# A minibinder for a Rotaria importin N-terminal domain-containing protein

The target is an importin N-terminal domain-containing protein from Rotaria, possibly a single domain of it.

Target sequence: MATDGLINILERTVTGSQADLENARNFLAKAGEQNLSELLKQLSDILITATNNPTARAQAALQLKNALYSREDTVKQLYQERWLNISENIRNHIKTNVKFI

Starting binder: MRRRRKLSEDEEEELEEMEEFFDEFDNDSFISFVLKKFYERKEEKDGKDGGKTEELEEFVEEYIPLLVEFLRILLA

This is the structural model for those sequences.
């Protein structure tokens, strides 16, 4: 049950120091390297849960955006490919969460 | 392919405008940007404020619908 730890990290990007922001960035980068699909699924779960702290929800949405979209064309294509490599079940879970908030 | 529809020109333009808004500062400072806007609004209205946690959370909540719309367009 790692979702509570992720929520805490997301909240510290808003209320924490510059060191807290850097720690959160490193945590998110490592989580994505270890299991991108689980990270994105958990971010979408945090986002859809209206009782979560709004700062954590907003940061979860931002981290989803940053993992799925880039203005750089070559990165944009790479992100699209890695999204399509995520299992259909997890992709549908995330899409459903976002669609029916 | 039908599974991943191609975004229309209007949808791509909308995403780019939304991304420019979020990317006015670097991405790791999105929340810092929101905080700056929050305190600017409070100072205009009342001249000072300690930045109360509940008021900030309510202000940040205004941006959740915008981020959700971005994701809905992207993942449609």
């Amino acid at each position: 049950m790692a979702t509570d730890g992720l929520i805490n990290i997301l909240e510290r990007t808003v209320t924490g120091s510059q060191a807290d922001l850097e720690n959160a960035r490193n945590f998110l980068a490592k989580a994505g390297e270890q299991n991108l699909s689980e990270l994105l699924k958990q971010l979408s779960d945090i986002l859809i849960t209206a009782t979560n702290n709004p700062t954590a929800r907003a940061q979860a949405a931002l981290q989803l955006k940053n993992a799925l979209y880039s203005r750089e064309d070559t990165v944009k294509q790479l992100y699209q490919e890695r999204w399509l490599n995520i299992s259909e079940n997890i992709r549908n879970h995330i899409k459903t969460n976002v669609k029916f908030i | 392919m039908r599974r991943r529809r191609k975004l229309s020109e209007d949808e791509e333009e909308e995403l780019e405008e939304m991304e420019e808004f979020f990317d006015e500062f670097d991405n790791d400072s999105f929340i810092s940007f929101v905080l700056k806007k929050f305190y600017e609004r409070k100072e205009e209205k009342d001249g000072k404020d300690g930045g109360k946690t509940e008021e900030l959370e309510e202000f940040v909540e205004e941006y959740i619908p915008l981020l959700v719309e971005f994701l809905r367009i992207l993942l449609a």

All structures and binding changes described here are computational predictions, not experimental observations.

## Around target P54 and T55

The first candidate is E57V/V60L/A76N. On binder helix 3, E57 grazes target N53, P54 and T55, and V60 rests on target T55; the terminal A76 has no stable partner. Predicted affinity falls, and the starting binder remains the parent sequence. The complex cannot be modelled reliably, so contacts offer no explanation.

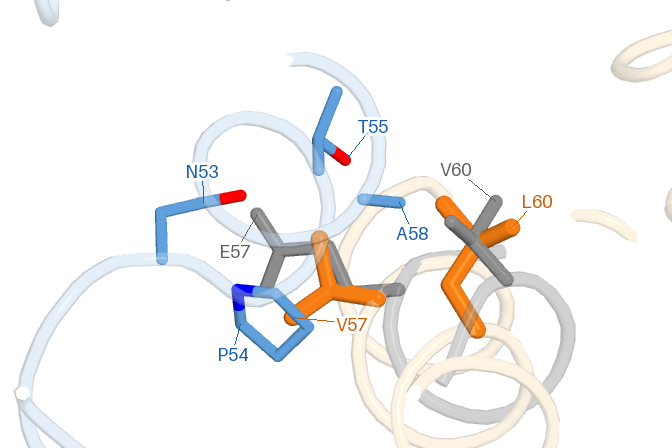
V60L and E57V beside target N53, P54 and T55, with old side chains gray, new ones orange and target residues blue. These views use one predicted model apiece and draw its polar contacts as dashes; the discussion ignores those that don't recur across predictions.

F21A/F38Y/P65K changes one residue in each binder helix, none in steady contact with the target. The combination is predicted to be beneficial and becomes the parent sequence. Y38 now lies against target P54, and binder L35 reaches target V14 and T55, although binder D28 loses its salt bridge to target R25. The added packing may help, as may removing a proline from helix 3.

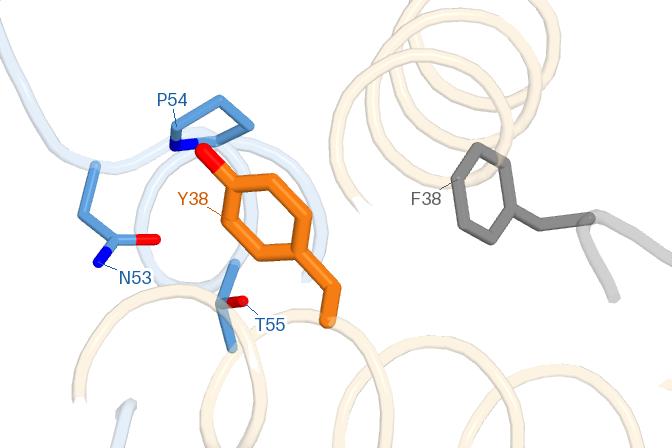
F38Y near target N53, P54 and T55, with the old binder superimposed on the new pose.

In E24A/I64A/A76N, only I64 starts out well engaged, against target P54, R57 and A58. This candidate is predicted to bind worse. A64 reaches only target A58, and binder Y38 leaves target P54, suggesting that alanine is too small to support this patch.

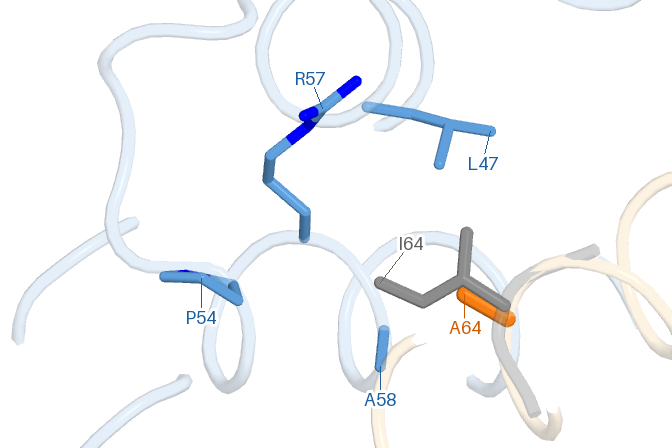
I64A among target L47, P54, R57 and A58.

## The faces of binder helices 2 and 3

L67Q/F70L/L74F alters a hydrophobic stripe: L67 contacts target A61, L62 and K65, F70 contacts target K65 and Y69, and L74 contacts target L68 and Y69. It is computed to be strongly unfavorable, with no dependable pose. Burying a polar amide at position 67 could be costly, but that replacement is not tested alone.

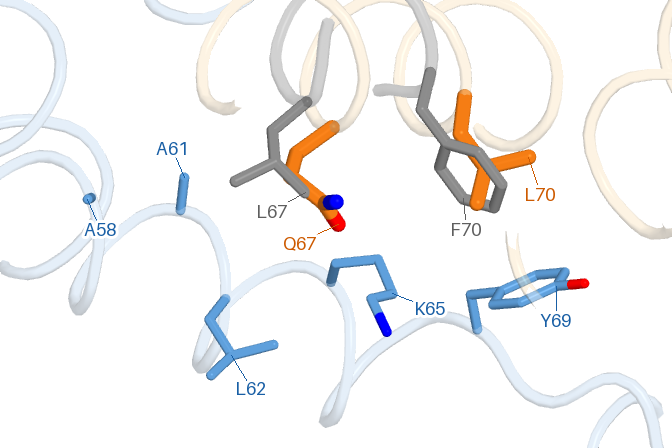
L67Q and F70L with target A61, L62, K65 and Y69.

Next is L35R/L67K/V68L. L35 sits on target V14, T55 and A58, L67 on target A61, L62 and K65, and V68 on target L47 and I101. Predicted affinity falls. The binder shifts, with R35 hydrogen bonding to the backbone of target T13, V14 and G16, and binder L68 adding target V98. Binder K67 ends up near target K65, where repulsion between like charges may outweigh those gains.

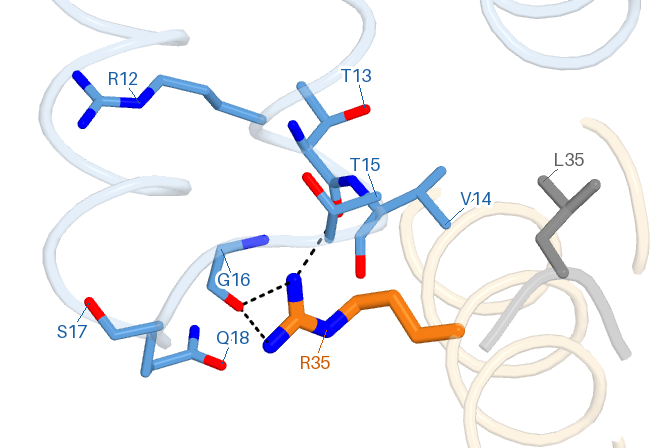
L35R near target T13, V14 and G16, with the old binder overlaid on the new pose.

K36A/Y39F/F70R replaces K36, which skims target V14; Y39, which rests on target T15; and F70, which covers target K65 and Y69. The set is predicted to be deleterious. The pose moves, none of the new residues holds a contact, and binder E19 loses its salt bridge to target K65. Arginine is probably a poor substitute for a ring lying along a lysine.

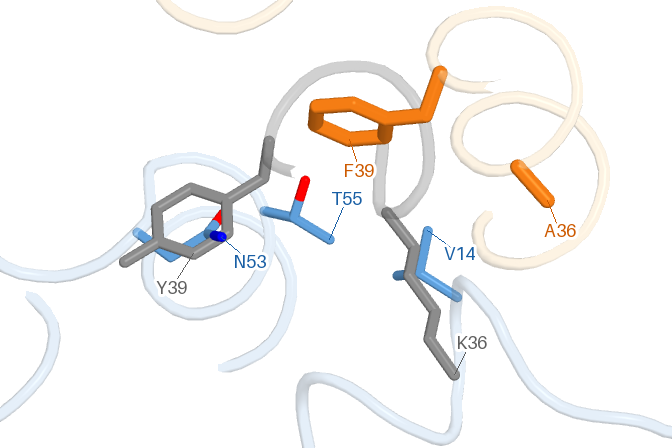
Y39F and K36A near target V14, N53 and T55, with the old binder overlaid on the new pose.

In R4G/Y63K/L71A, R4 originally meets target Q80, W83 and L84, Y63 meets target A58, and L71 nestles among target L64, K65 and V98. Predicted affinity falls sharply, and no reliable complex emerges. Shortening L71 plausibly leaves a hydrophobic gap, though all three replacements disturb contacting residues.

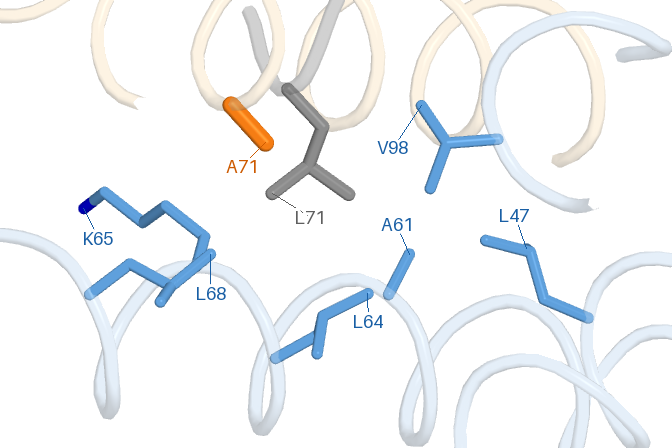
L71A among target L64, K65, L68 and V98.

M1W/Y39D/L75Q involves M1, at the fringe of target N85; Y39, on target T15; and L75, against target L68 and W83. It is predicted to bind much worse. The binder's placement is uncertain, but glutamine would seem ill suited to the nonpolar surface that L75 covers.

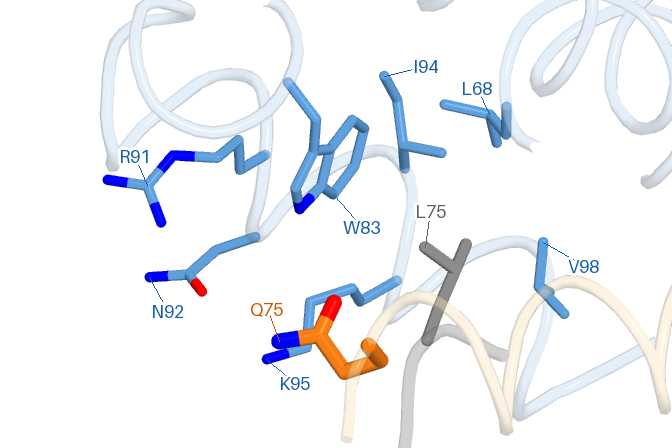
L75Q near target L68, W83 and K95, with the variant superimposed on the earlier pose.

## The binder's N-terminal loop and the interface rim

M1E/R3F/E12K changes peripheral residues: M1 brushes target N85, R3 brushes target L84, and E12 has no steady partner. The result is computed to be unfavorable. E1 and F3 make only glancing contacts. Elsewhere, salt bridges form to target K65 and R25 while one to target K76 disappears, an exchange that does not clearly explain the result.

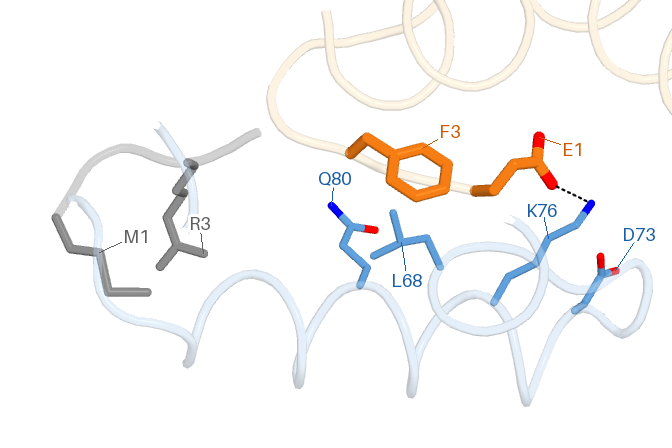
M1E and R3F near target L68, K76 and Q80, with the old binder overlaid on the new pose.

In R2K/Y39E/V60I, R2 initially grazes target L84, Y39 lies on target T15, and V60 lies on target P54. Predicted affinity rises, and all three replacements enter the parent sequence. E39 keeps target T15 and hydrogen bonds to target N53 and T55, binder K42 also bonds to target N53, and I60 stays on target P54. The new polar network is the likeliest contributor, as glutamate offers both reach and two accepting oxygens.

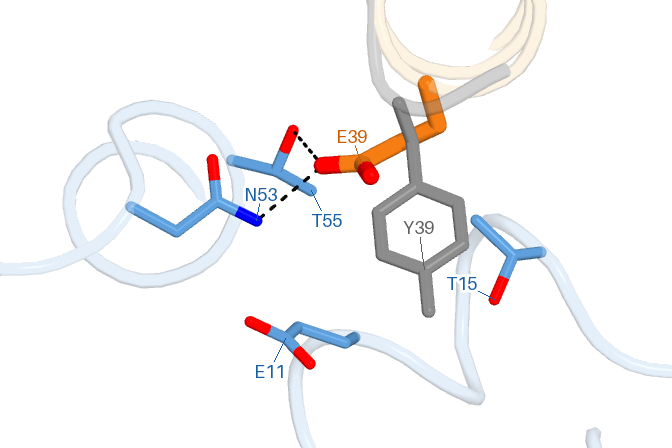
Y39E with target T15, N53 and T55.

K6E/I60L/A76N changes I60, on target P54, and two loop residues without stable contacts. This candidate is predicted to bind worse. L60 still touches target P54, but binder K42 loses target N53 and binder R72 loses target K99. Isoleucine's branching close to the backbone may fit better, although A76N accompanies both tests of leucine here.

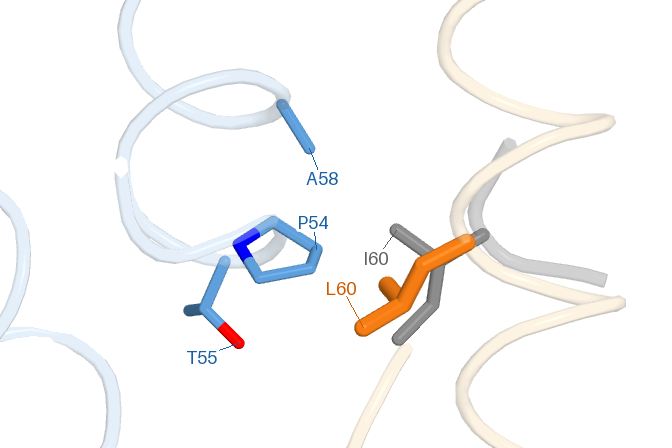
I60L beside target P54, T55 and A58.

## Target L64 to R71 and the neighboring hydrophobic surface

E20G/F25N/L74F replaces E20, which leans on target R71; F25, which has no regular partner; and L74, which spans target L68 and Y69. It is predicted to be strongly deleterious. In a shifted pose, F74 keeps only target L68, and binder D23 loses its salt bridge to target R71. Glycine may loosen helix 1, so the loss cannot be assigned to F74.

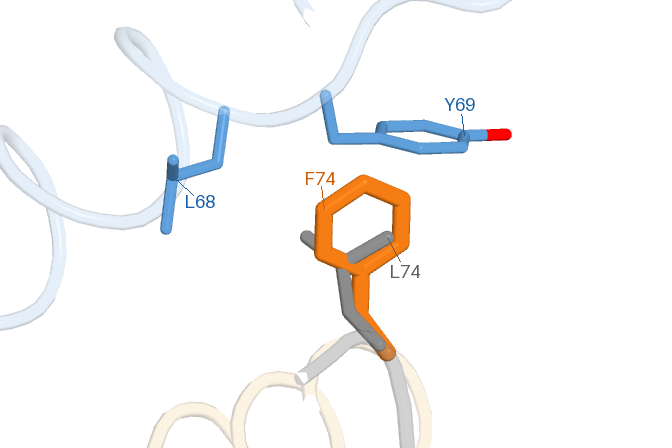
L74F beside target L68 and Y69.

M1I/F70T/L71A alters the unengaged M1 and two neighbors: F70 on target K65 and Y69, and L71 on target L64, K65 and V98. Predicted affinity falls steeply. No trustworthy pose is available, but shrinking adjacent hydrophobic side chains probably strips much of the packing from helix 3.

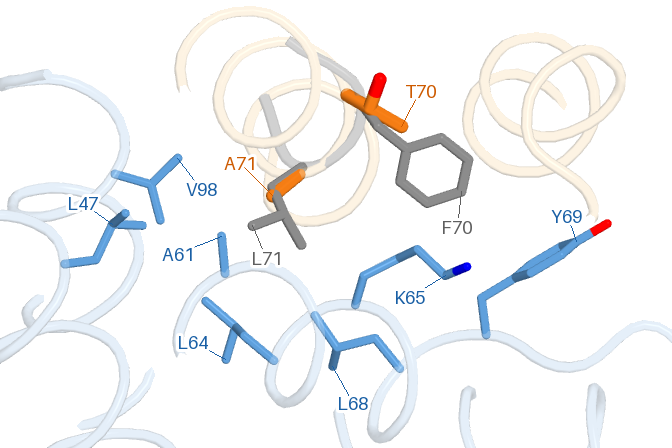
L71A and F70T with target L64, K65, Y69 and V98.

In M1Q/E19Q/I60T, M1 starts free, E19 pairs with target K65 while touching target Y69 and R71, and I60 rests on target P54. The combination is computed to be unfavorable. Q1 finds target E88, Q19 trades the salt bridge for a hydrogen bond, and T60 touches target P54 and T55. Binder Y38 and E39 both lose contacts, so a smaller, polar residue at 60 may unsettle that patch.

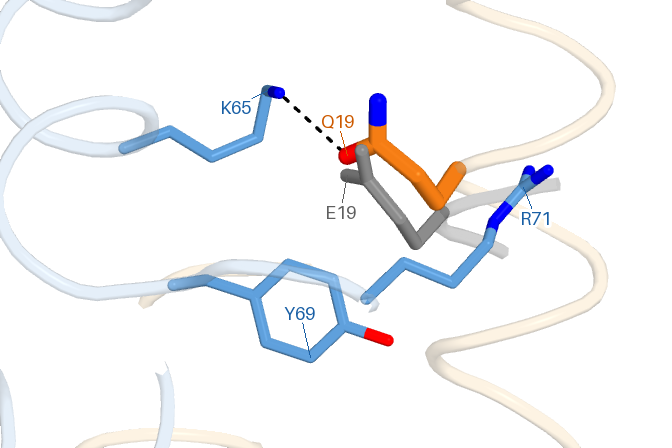
E19Q with target K65, Y69 and R71.

F22W/D23P/V68F affects the packing of F22 on target K65, the salt bridge from D23 to target R71, and the fit of V68 against target L47 and I101. It is predicted to bind worse. W22 and P23 both disengage, while F68 adds target V98. Proline may distort helix 1, and the larger rings may be hard to accommodate.

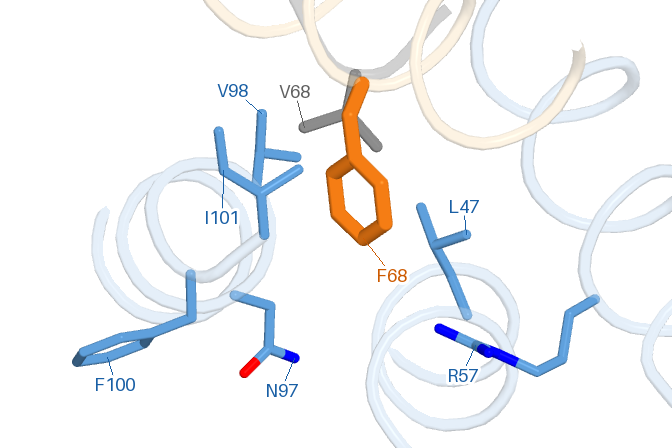
V68F among target L47, V98 and I101.

M1N/F22A/L71A changes the free M1 along with F22, on target K65, and L71, on target L64, K65 and V98. The computed effect is strongly unfavorable. A22 only skims target R71, A71 only skims target L68, and binder E19 loses its bridge to target K65. Every candidate containing L71A shows a large predicted loss, suggesting that leucine's bulk matters, though it is never changed alone.

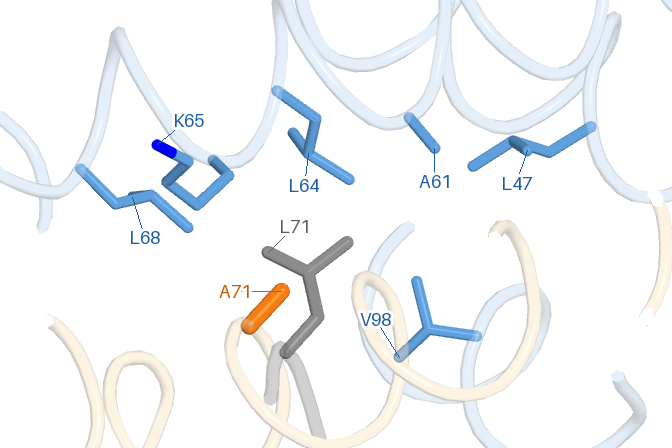
L71A with target L64, K65, L68 and V98.

In E17I/V68A/L74F, E17 has no lasting contact, V68 meets target L47 and I101, and L74 meets target L68 and Y69. Predicted affinity rises greatly, making this the parent sequence. I17 stays unengaged, A68 keeps only target I101, and F74 covers target L68 and Y69. Binder F22 and D23 also gain target Y69, while the salt bridges of binder E19 and D23 disappear. A smaller residue at 68 may let helix 3 settle with F74 better placed; the earlier predicted losses with L74F suggest that its companions matter.

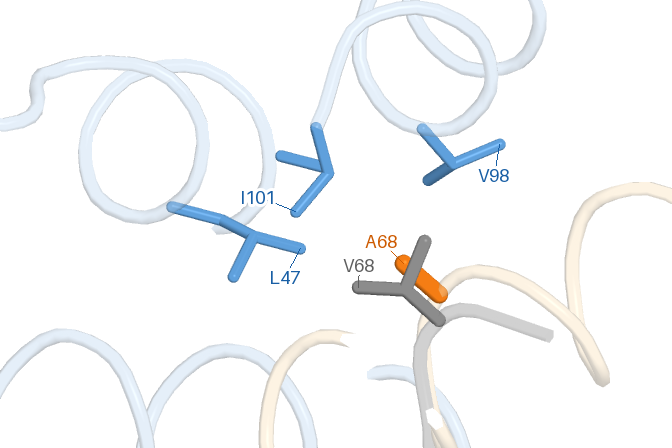
V68A beside target L47, V98 and I101.

D28G/L35V/F74R replaces three well-connected residues. D28 touches target L62, pairs with target K65 and hydrogen bonds to target N66; L35 contacts target V14, T55, A58 and Q59; F74 covers target L68 and Y69. The candidate is predicted to bind far worse. G28 and R74 make only marginal contacts, and V35 no longer reaches target A58 or Q59. Lost packing and lost charge pairing probably both contribute.

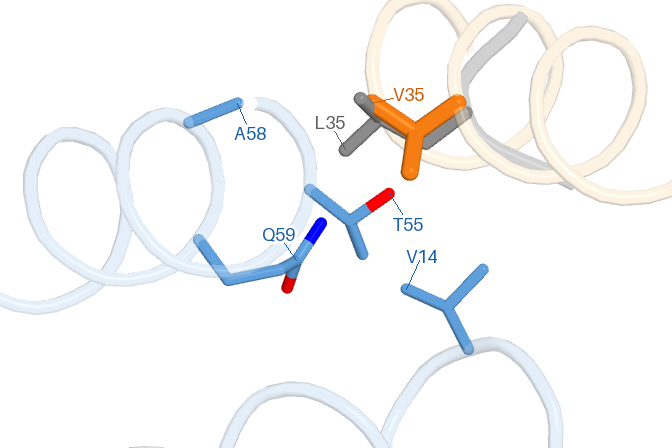
L35V among target V14, T55, A58 and Q59.

F22M/D28K/E61K changes F22, on target K65 and Y69, and reverses the charges of D28 and E61, which form salt bridges with target K65 and R57 respectively. It is predicted to be highly deleterious. M22 retains only target K65, and neither new lysine holds a contact, plausibly because the target's positive side chains repel them.

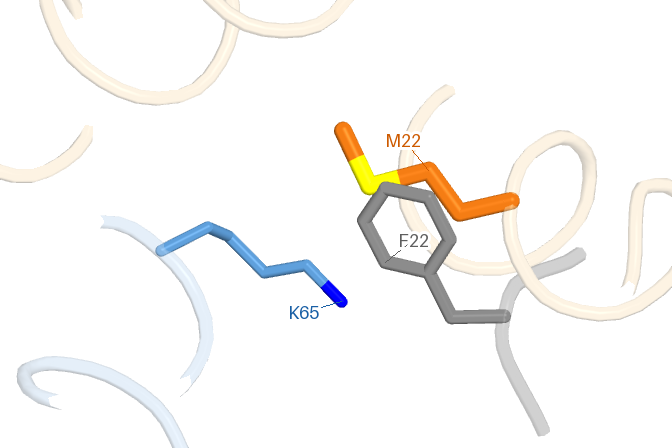
F22M beside target K65, with the old binder overlaid on the new pose.

## The interface as a whole

The best design combines F21A/F38Y/P65K, R2K/Y39E/V60I and E17I/V68A/L74F. It is predicted to bind far better than the starting binder, and its interface is modelled with confidence.

Final binder: MKRRRKLSEDEEEELEIMEEAFDEFDNDSFISFVLKKYEERKEEKDGKDGGKTEELEEFIEEYIKLLAEFLRIFLA

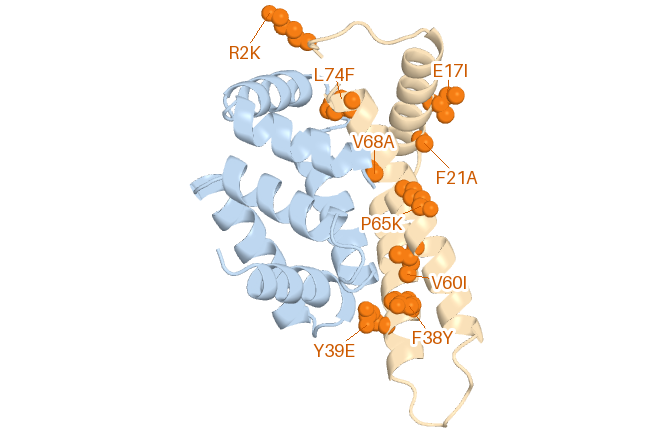
The final complex, with the target pale blue, the binder pale orange and side chains that differ from the start as orange spheres.

Because replacements come in groups, preferences at single positions are inferences. The predictions favor a hydrophobic face on binder helix 3, with I64, L67, F70, L71, F74 and L75 covering the target from R57 to Y69 and reaching target W83 and V98. Binder position 68 appears to prefer a small side chain, at least alongside F74. Binder F22 adds an aromatic ring against target K65 and Y69.

Around target P54 and T55, the favored binder residues are leucine at 35, tyrosine at 38, isoleucine at 60 and a hydrogen-bonding glutamate at 39. Acidic residues at binder positions 28 and 61 complement target K65 and R57.

The predictions argue against trimming binder positions 35, 64 or 71, putting polar or charged side chains at 67, 70, 74 or 75, facing the target's basic residues with lysine, and introducing glycine or proline into the contacting helices.